User: Here is a nanobody designed against the MmcQ/YjbR family DNA-binding protein of Agromyces seyonuensis.

Target: MTMSAAEQFDLLADLLRADPDLDVDRRDSSLVVGERAFAHLDGTALVVLLPESRAVDLIDRDIAKPAAGDAPDGAHWVSIDDTSDWNELANEAHTFARGRLPGRES

Starting design: QVQLQESGGGLVQAGGSLRLSCAASGRTSTLALMGWFRQAPGKEREFVAAVVWNNGRTYYADSVKGRFTISRDNAKNTVFLQMNSLKPEDTAVYYCAGLAAGASGGLSESSFYWGKGTQVTVSS

Backbone model:
């Protein structure tokens, strides 16, 4: 992609919100489902919340870096610089966040 | 399940204009995005422009901003690419691309429906 990181995040948000079954909302630079933030833009990197085992795997493979933020037990925020990885990992984070909603099935 | 058909390519002199069209057919109700990519011989396919179907927001590669305009005809599931101030480096096969809502893999090439392409040649 030859767009800015901000434009690529805008497009990612538009695509996630284009499917109403996903219940994604955007709040400034954050994406939420059921009031749970699962992704945001930090500078030029996408930051996503993933299960610990997935986050550790991505960090070990140099696909992601650790990111700051409060996370539930068993989860970590990770930062993704390569925009070609954003859509897949944002979808994974959405699925993870949605599976934690009370009374919700993914 | 979605078929894409491009038209409007051709030969034009530098500084000239062309208008490409892409008609979508089949299961088009699931389309979230339509757009254009291009590929010059020996080069990787690159993004040109896209329009998000439900809100009309447009996105452009930096190399074409200000010269190309993507637009849509909602009634006919058709997108257009108006290409002005064409340069020899715009010479490529232009592919229409479509992406279904909820597609696994997002913006990866494997998630797109592709047209067969239309040749645009810009002579100096």
């Amino acid at each position: 992609m030859t767009m800015s990181a901000a434009e690529q995040f805008d497009l990612l948000a538009d695509l996630l919100r284009a499917d109403p079954d996903l219940d994604v909302d955007r709040r400034d630079s954050s994406l939420v489902v059921g009031e749970r933030a699962f992704a945001h833009l930090d500078g030029t990197a996408l930051v996503v919340l993933l299960p610990e085992s997935r986050a550790v795997d991505l960090i070990d493979r140099d696909i992601a870096k650790p990111a700051a933020g409060d996370a539930p037990d068993g989860a970590h925020w990770v930062s993704i610089d390569d925009t070609s990885d954003w859509n897949e990992l944002a979808n994974e984070a959405h699925t993870f966040a949605r599976g934690r909603l009370p009374g919700r099935e993914s | 399940q979605v078929q894409l058909q491009e038209s409007g390519g051709g030969l034009v002199q530098a500084g000239g204009s062309l208008r490409l069209s892409c008609a979508a057919s089949g299961r088009t109700s699931t389309l979230a995005l339509m757009g254009w990519f291009r590929q010059a011989p020996g080069k990787e396919r690159e993004f040109v422009a896209a329009v998000v179907w439900n809100n009309g927001r447009t996105y452009y590669a930096d190399s074409v901003k200000g010269r190309f305009t993507i637009s849509r005809d909602n009634a006919k599931n058709t997108v257009f690419l108006q290409m002005n101030s064409l340069k020899p480096e715009d010479t490529a096969v232009y592919y229409c691309a479509g992406l279904a809502a909820g597609a696994s893999g997002g913006l990866s090439e494997s998630s797109f429906y592709w047209g067969k392409g239309t040749q645009v040649t810009v002579s100096s």

How does it sit?

Model: Mainly against a target helix. With each chain numbered sequentially, the binder's CDR2 surrounds target Asp14: Val52 packs against it, Asn55 and Tyr59 hydrogen-bond to it, and Arg57 forms a salt bridge. Binder Leu33, Leu99 and Leu107 cover target Leu15, while framework Phe47 meets target Met1 and Met3.

These structures, and every change in binding discussed here, are computed rather than measured. Each variant is built on, and compared with, the best design so far, called the template.

User: How do L33P, N54D and Y59R together change affinity?

Model: They are predicted to lower it sharply. No reliable pose emerges. The mutations replace side chains that met target Leu11, Asp14, Leu15 and Ala18, but their effects cannot be separated.

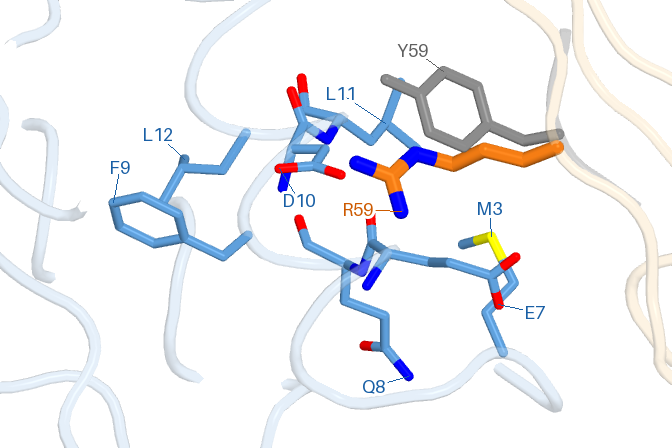
Y59R laid onto the template's pose near target Met3, Asp10 and Leu11, with the old side chain gray, the new orange and the target blue. Dashes in these pictures mark polar contacts in a single prediction; only those that persist from model to model count as bonds in the text.

User: How does E109Q stack up against the template?

Model: Behind it in predicted binding. Neither side chain at this CDR3 position keeps contact with the target, and binder Leu107 gains a backbone hydrogen bond to target Asn87, so the contacts don't explain the loss.

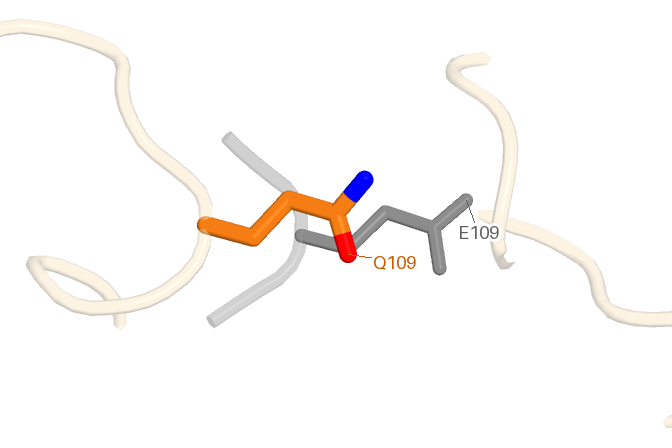
E109Q, with no target residue near enough to draw.

User: Rank Y59W against the template: which binds more strongly?

Model: The template, by a wide predicted margin. Binder Tyr59 lies against target Met3, Glu7, Asp10 and Leu11, hydrogen-bonding to Asp14 and the backbone of Asp10 and Leu11. Tryptophan yields no dependable pose, perhaps because it is bulkier and lacks the hydroxyl.

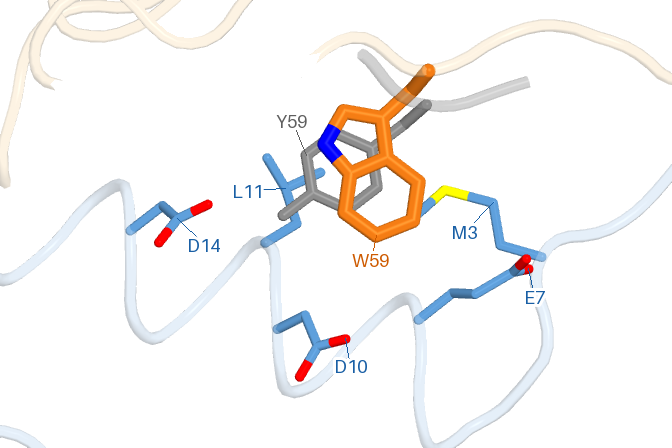
Y59W beside target Met3, Glu7, Asp10, Leu11 and Asp14.

User: What do N54A, A101P and E109Q do to affinity?

Model: Predicted affinity falls. Binder position 54 loses its packing against target Ala18, Pro101 in CDR3 settles against target Asp19, and Gln109 makes no lasting contact. E109Q was unfavorable alone and may contribute here.

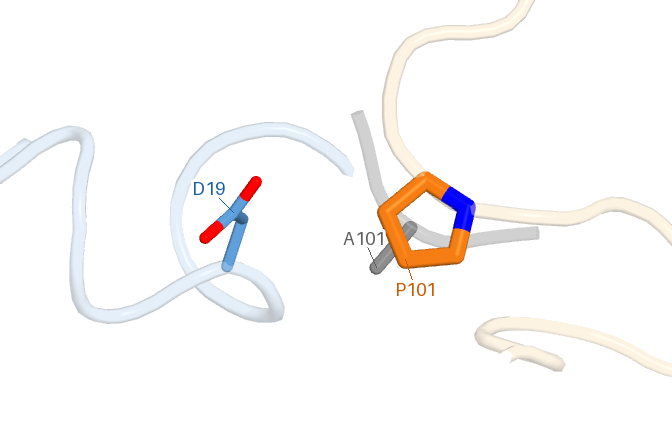
A101P beside target Asp19.

User: How does R57H compare?

Model: It comes out ahead in predicted binding and becomes the template. Histidine trades the salt bridge to target Asp14 for a hydrogen bond while still packing there. A compact ring may suit this crowded spot better than flexible arginine, even though binder Tyr59 loses its packing with target Glu7, and binder Leu107 with target Leu15.

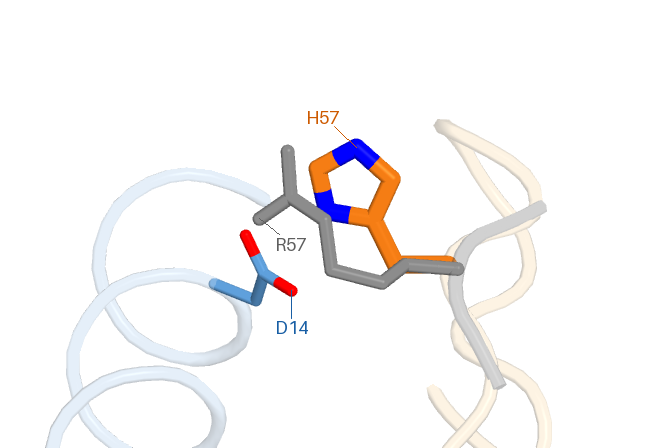
R57H beside target Asp14.

User: Which binds more strongly, S104T or the template?

Model: Neither; the predictions look equivalent, so the template stays. In CDR3, Ser104 grazes target Asn87 and Glu88, while threonine rests against target Asn91 without evident benefit.

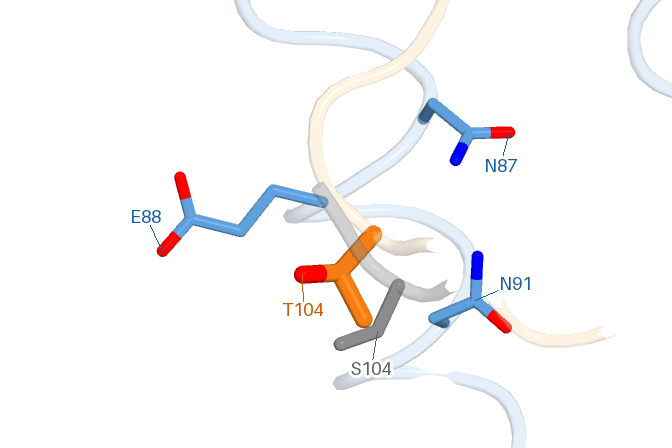
S104T near target Asn87, Glu88 and Asn91.

User: How do T30S, H57R and E109Q affect affinity?

Model: They cause a large predicted drop. Binder positions 30 and 109 have no stable target contact before or after, and Arg57 restores the salt bridge to target Asp14. Undoing a favorable mutation while adding an unfavorable one plausibly compounds the cost.

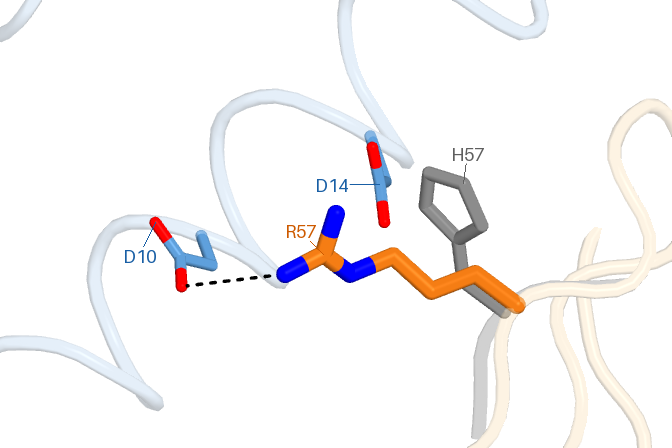
H57R near target Asp10 and Asp14.

User: Where does a variant with W53V, N54S and A101I stand?

Model: Ahead in predicted binding, so all three mutations join the template. Binder Ile101 reaches target Asp19, where alanine had no consistent contact, and the backbone of binder Gly106 gains a hydrogen bond to target Asn87. In CDR2, position 53 stays out of contact and Ser54 only brushes target Ala18. The new CDR3 contacts may explain the gain, but no mutation is isolated.

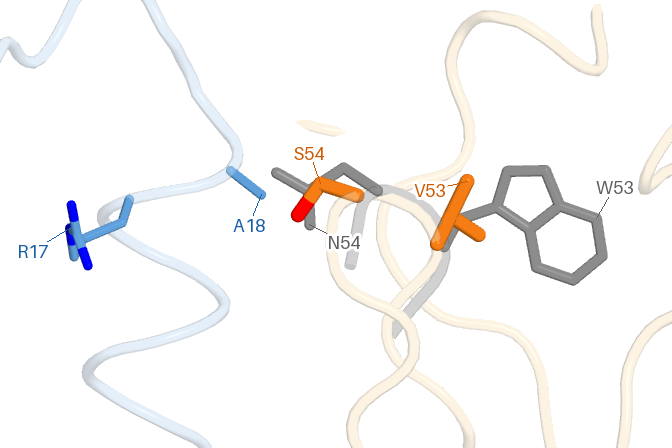
N54S and W53V near target Arg17 and Ala18.

User: Rank L33V against the template.

Model: The template is predicted to bind far more strongly. Both side chains at this CDR1 position touch target Leu15, but binder Gly106 loses its bond to target Asn87. Shorter, beta-branched valine may fit less snugly, though the contacts hardly explain so large a loss.

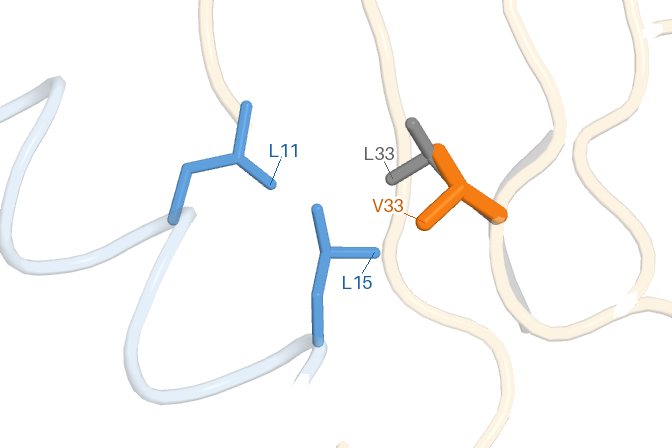
L33V beside target Leu11 and Leu15.

User: How does H57A change affinity?

Model: It is expected to lower it. Alanine cannot make histidine's hydrogen bond and scarcely reaches target Asp14, suggesting that a smaller side chain here must still engage the aspartate. Binder Gly106 also loses its bond to target Asn87.

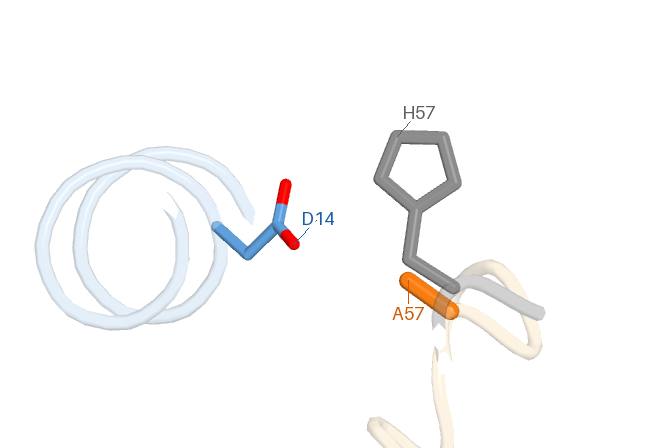
H57A beside target Asp14.

User: How does T30S alone stack up?

Model: Roughly level in predicted binding, and it is not kept. Neither residue holds a target contact from this CDR1 position, so it probably mattered little in the earlier triple mutation.

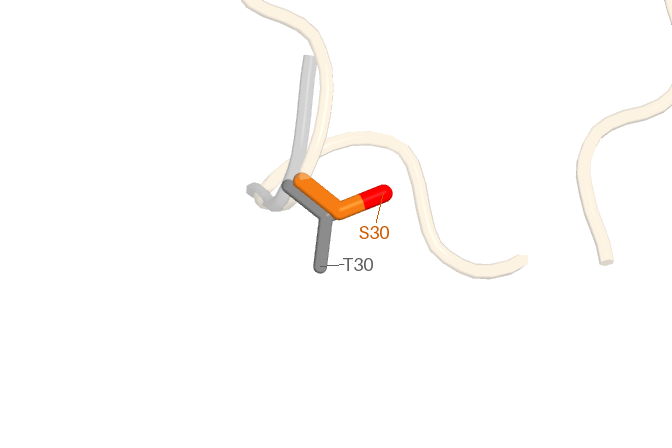
T30S, with no target residue near enough to draw.

User: Which is stronger, the template or a variant with G102D, G105S and G106R?

Model: The template, by prediction. Binder Asp102 loses glycine's light touch on target Asp19, possibly through charge repulsion. Binder Ser105 and Arg106 only skim target Asn91, and the backbone bond from position 106 to target Asn87 disappears. New packing elsewhere, against target Ala18 and Leu15, apparently fails to compensate.

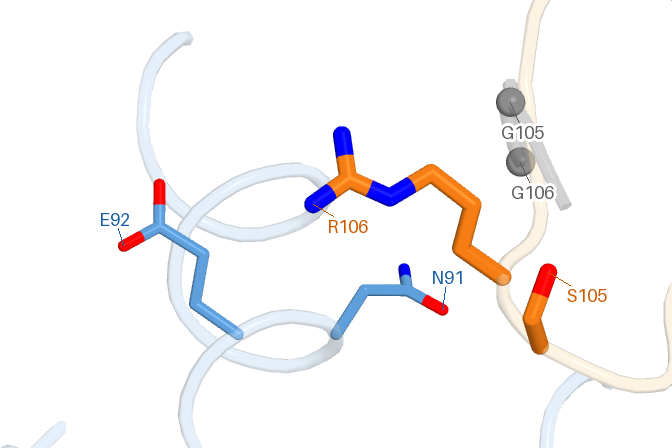
G105S and G106R near target Asn91 and Glu92, with the old binder laid onto the new pose.

User: What do S54R, G105A and G106S do to affinity?

Model: Predicted affinity is about unchanged, and the template stays. Binder Arg54 hydrogen-bonds to the backbone of target Arg17. Binder Ala105 packs against target Asn91 and bonds backbone to backbone with target Glu88. Binder position 106 releases target Asn87, but binder Ser104 takes up a backbone bond to it, so the loop seems to exchange comparable contacts.

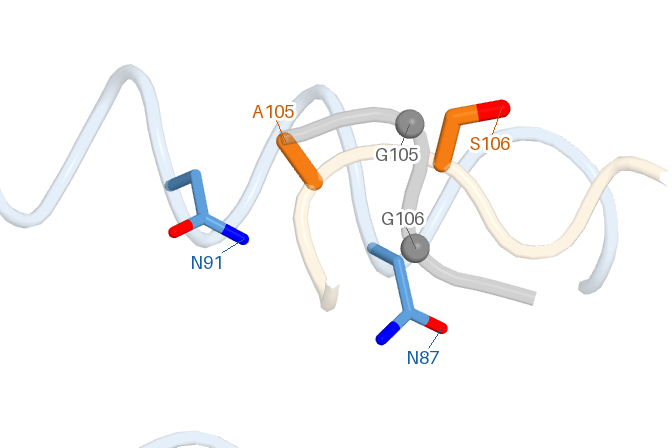
G105A and G106S near target Asn87 and Asn91.

User: How does the combination of Y59Q, I101A and G102R compare?

Model: It falls behind in predicted binding. Binder Gln59 still bonds to target Asp14 but loses target Met3 and the bonds to the helix backbone. Binder Ala101 leaves target Asp19, while Arg102 forms salt bridges with target Asp19 and Asp21. The pose shifts, and binder Asn55 and His57 lose their bonds to target Asp14, which may help outweigh the new charge pairs.

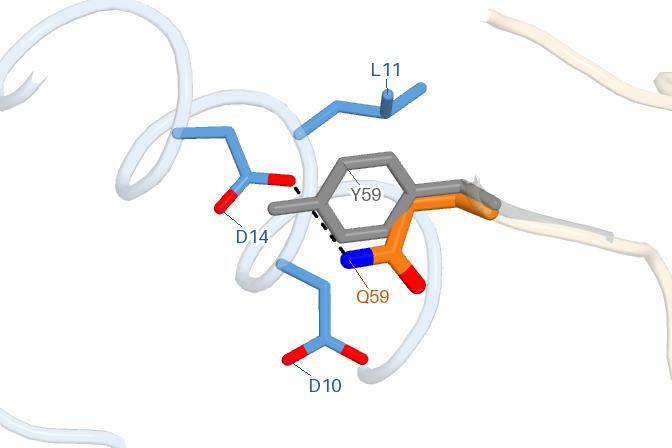
Y59Q near target Asp10, Leu11 and Asp14, with the old binder laid onto the new pose.

User: Rank V52L against the template.

Model: The template is computed to be much stronger. Binder Val52 sits against target Asp14, and leucine gives no trustworthy pose. There may be no room for the extra carbon.

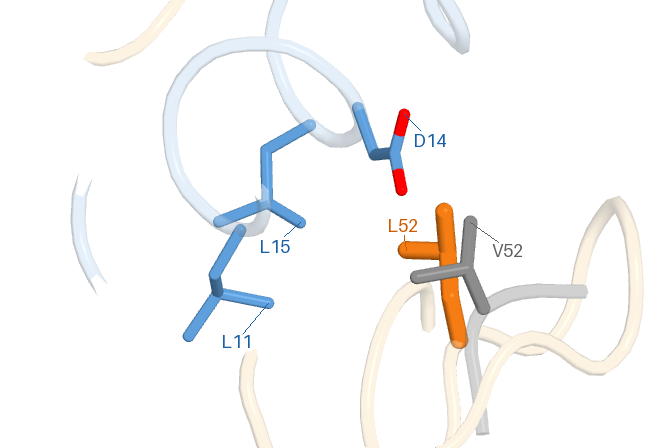
V52L near target Leu11, Asp14 and Leu15.

User: How does Y59P change affinity?

Model: Predicted affinity drops steeply. Proline retains only the packing against target Leu11, losing all of tyrosine's hydrogen bonds, and may distort the strand. The pose shifts, separating binder Leu33 from target Leu15 and breaking the salt bridge between binder Lys65 and target Glu7.

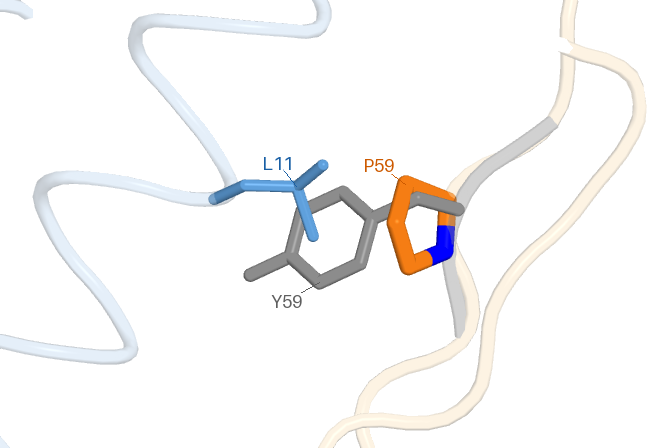
Y59P beside target Leu11, with the old binder laid onto the new pose.

User: Where does M34L stand?

Model: About level in predicted binding, and it is not carried forward. This CDR1 mutation swaps similar hydrophobic residues, neither in sustained contact with the target.

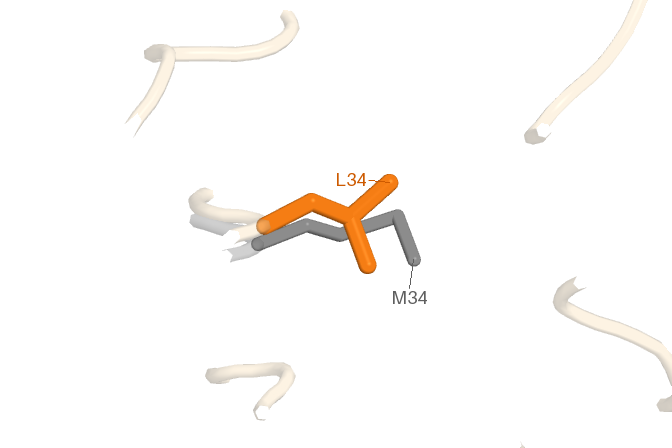
M34L, with no target residue near enough to draw.

User: Which binds more strongly, the template or a variant with L33D, S54G and L107F?

Model: The predictions favor the template by far. The variant cannot be placed with confidence. Binder Asp33 would put a charge beside hydrophobic target Leu15, Gly54 could loosen CDR2, and Phe107 adds bulk where leucine grazed target Leu11 and Leu15. Any of these could contribute.

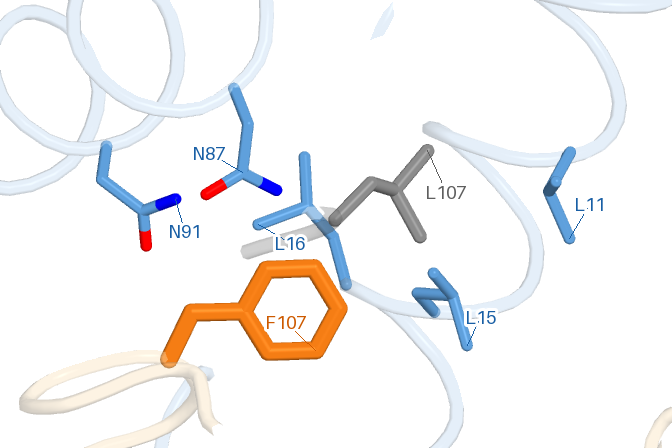
L107F laid onto the template's pose near target Leu11, Leu15 and Asn87.

User: Which design is best overall?

Model: The one carrying W53V, N54S, R57H and A101I. It is predicted to bind far better than the start, with a confidently modelled interface.

Final design: QVQLQESGGGLVQAGGSLRLSCAASGRTSTLALMGWFRQAPGKEREFVAAVVVSNGHTYYADSVKGRFTISRDNAKNTVFLQMNSLKPEDTAVYYCAGLAIGASGGLSESSFYWGKGTQVTVSS

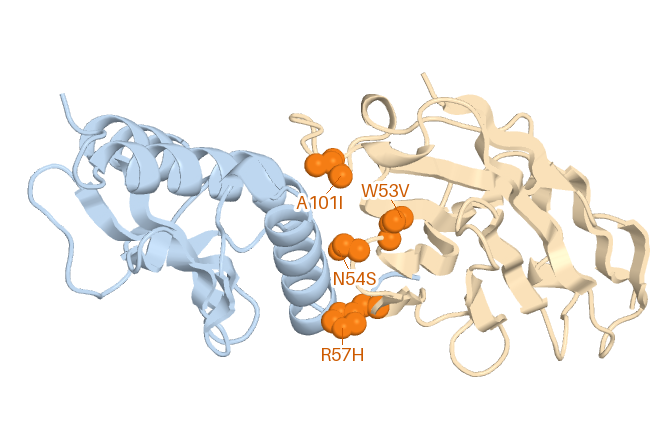
The final complex, with the target pale blue, the binder pale orange and the mutated side chains as orange spheres.

User: What does this target want from a binder?

Model: The predictions favor a close fit around target Asp14: small Val52, hydrogen-bonding Asn55 and His57, and Tyr59, whose ring and hydroxyl also engage the surrounding helix. They favor hydrophobic cover from binder Leu33 and Leu99 over target Leu15, and from binder Phe47 over target Met3. The best design also pairs binder Lys65 with target Glu7, rests Ile101 on target Asp19 and offers a CDR3 backbone bond to target Asn87.

They disfavor replacing binder Tyr59, enlarging Val52, shortening Leu33 or changing Glu109 to glutamine, while conservative mutations at binder positions 30, 34 and 104 make little difference. Although the site is acidic, no variant that introduces arginine improves predicted binding, so fit appears to matter more than added salt bridges.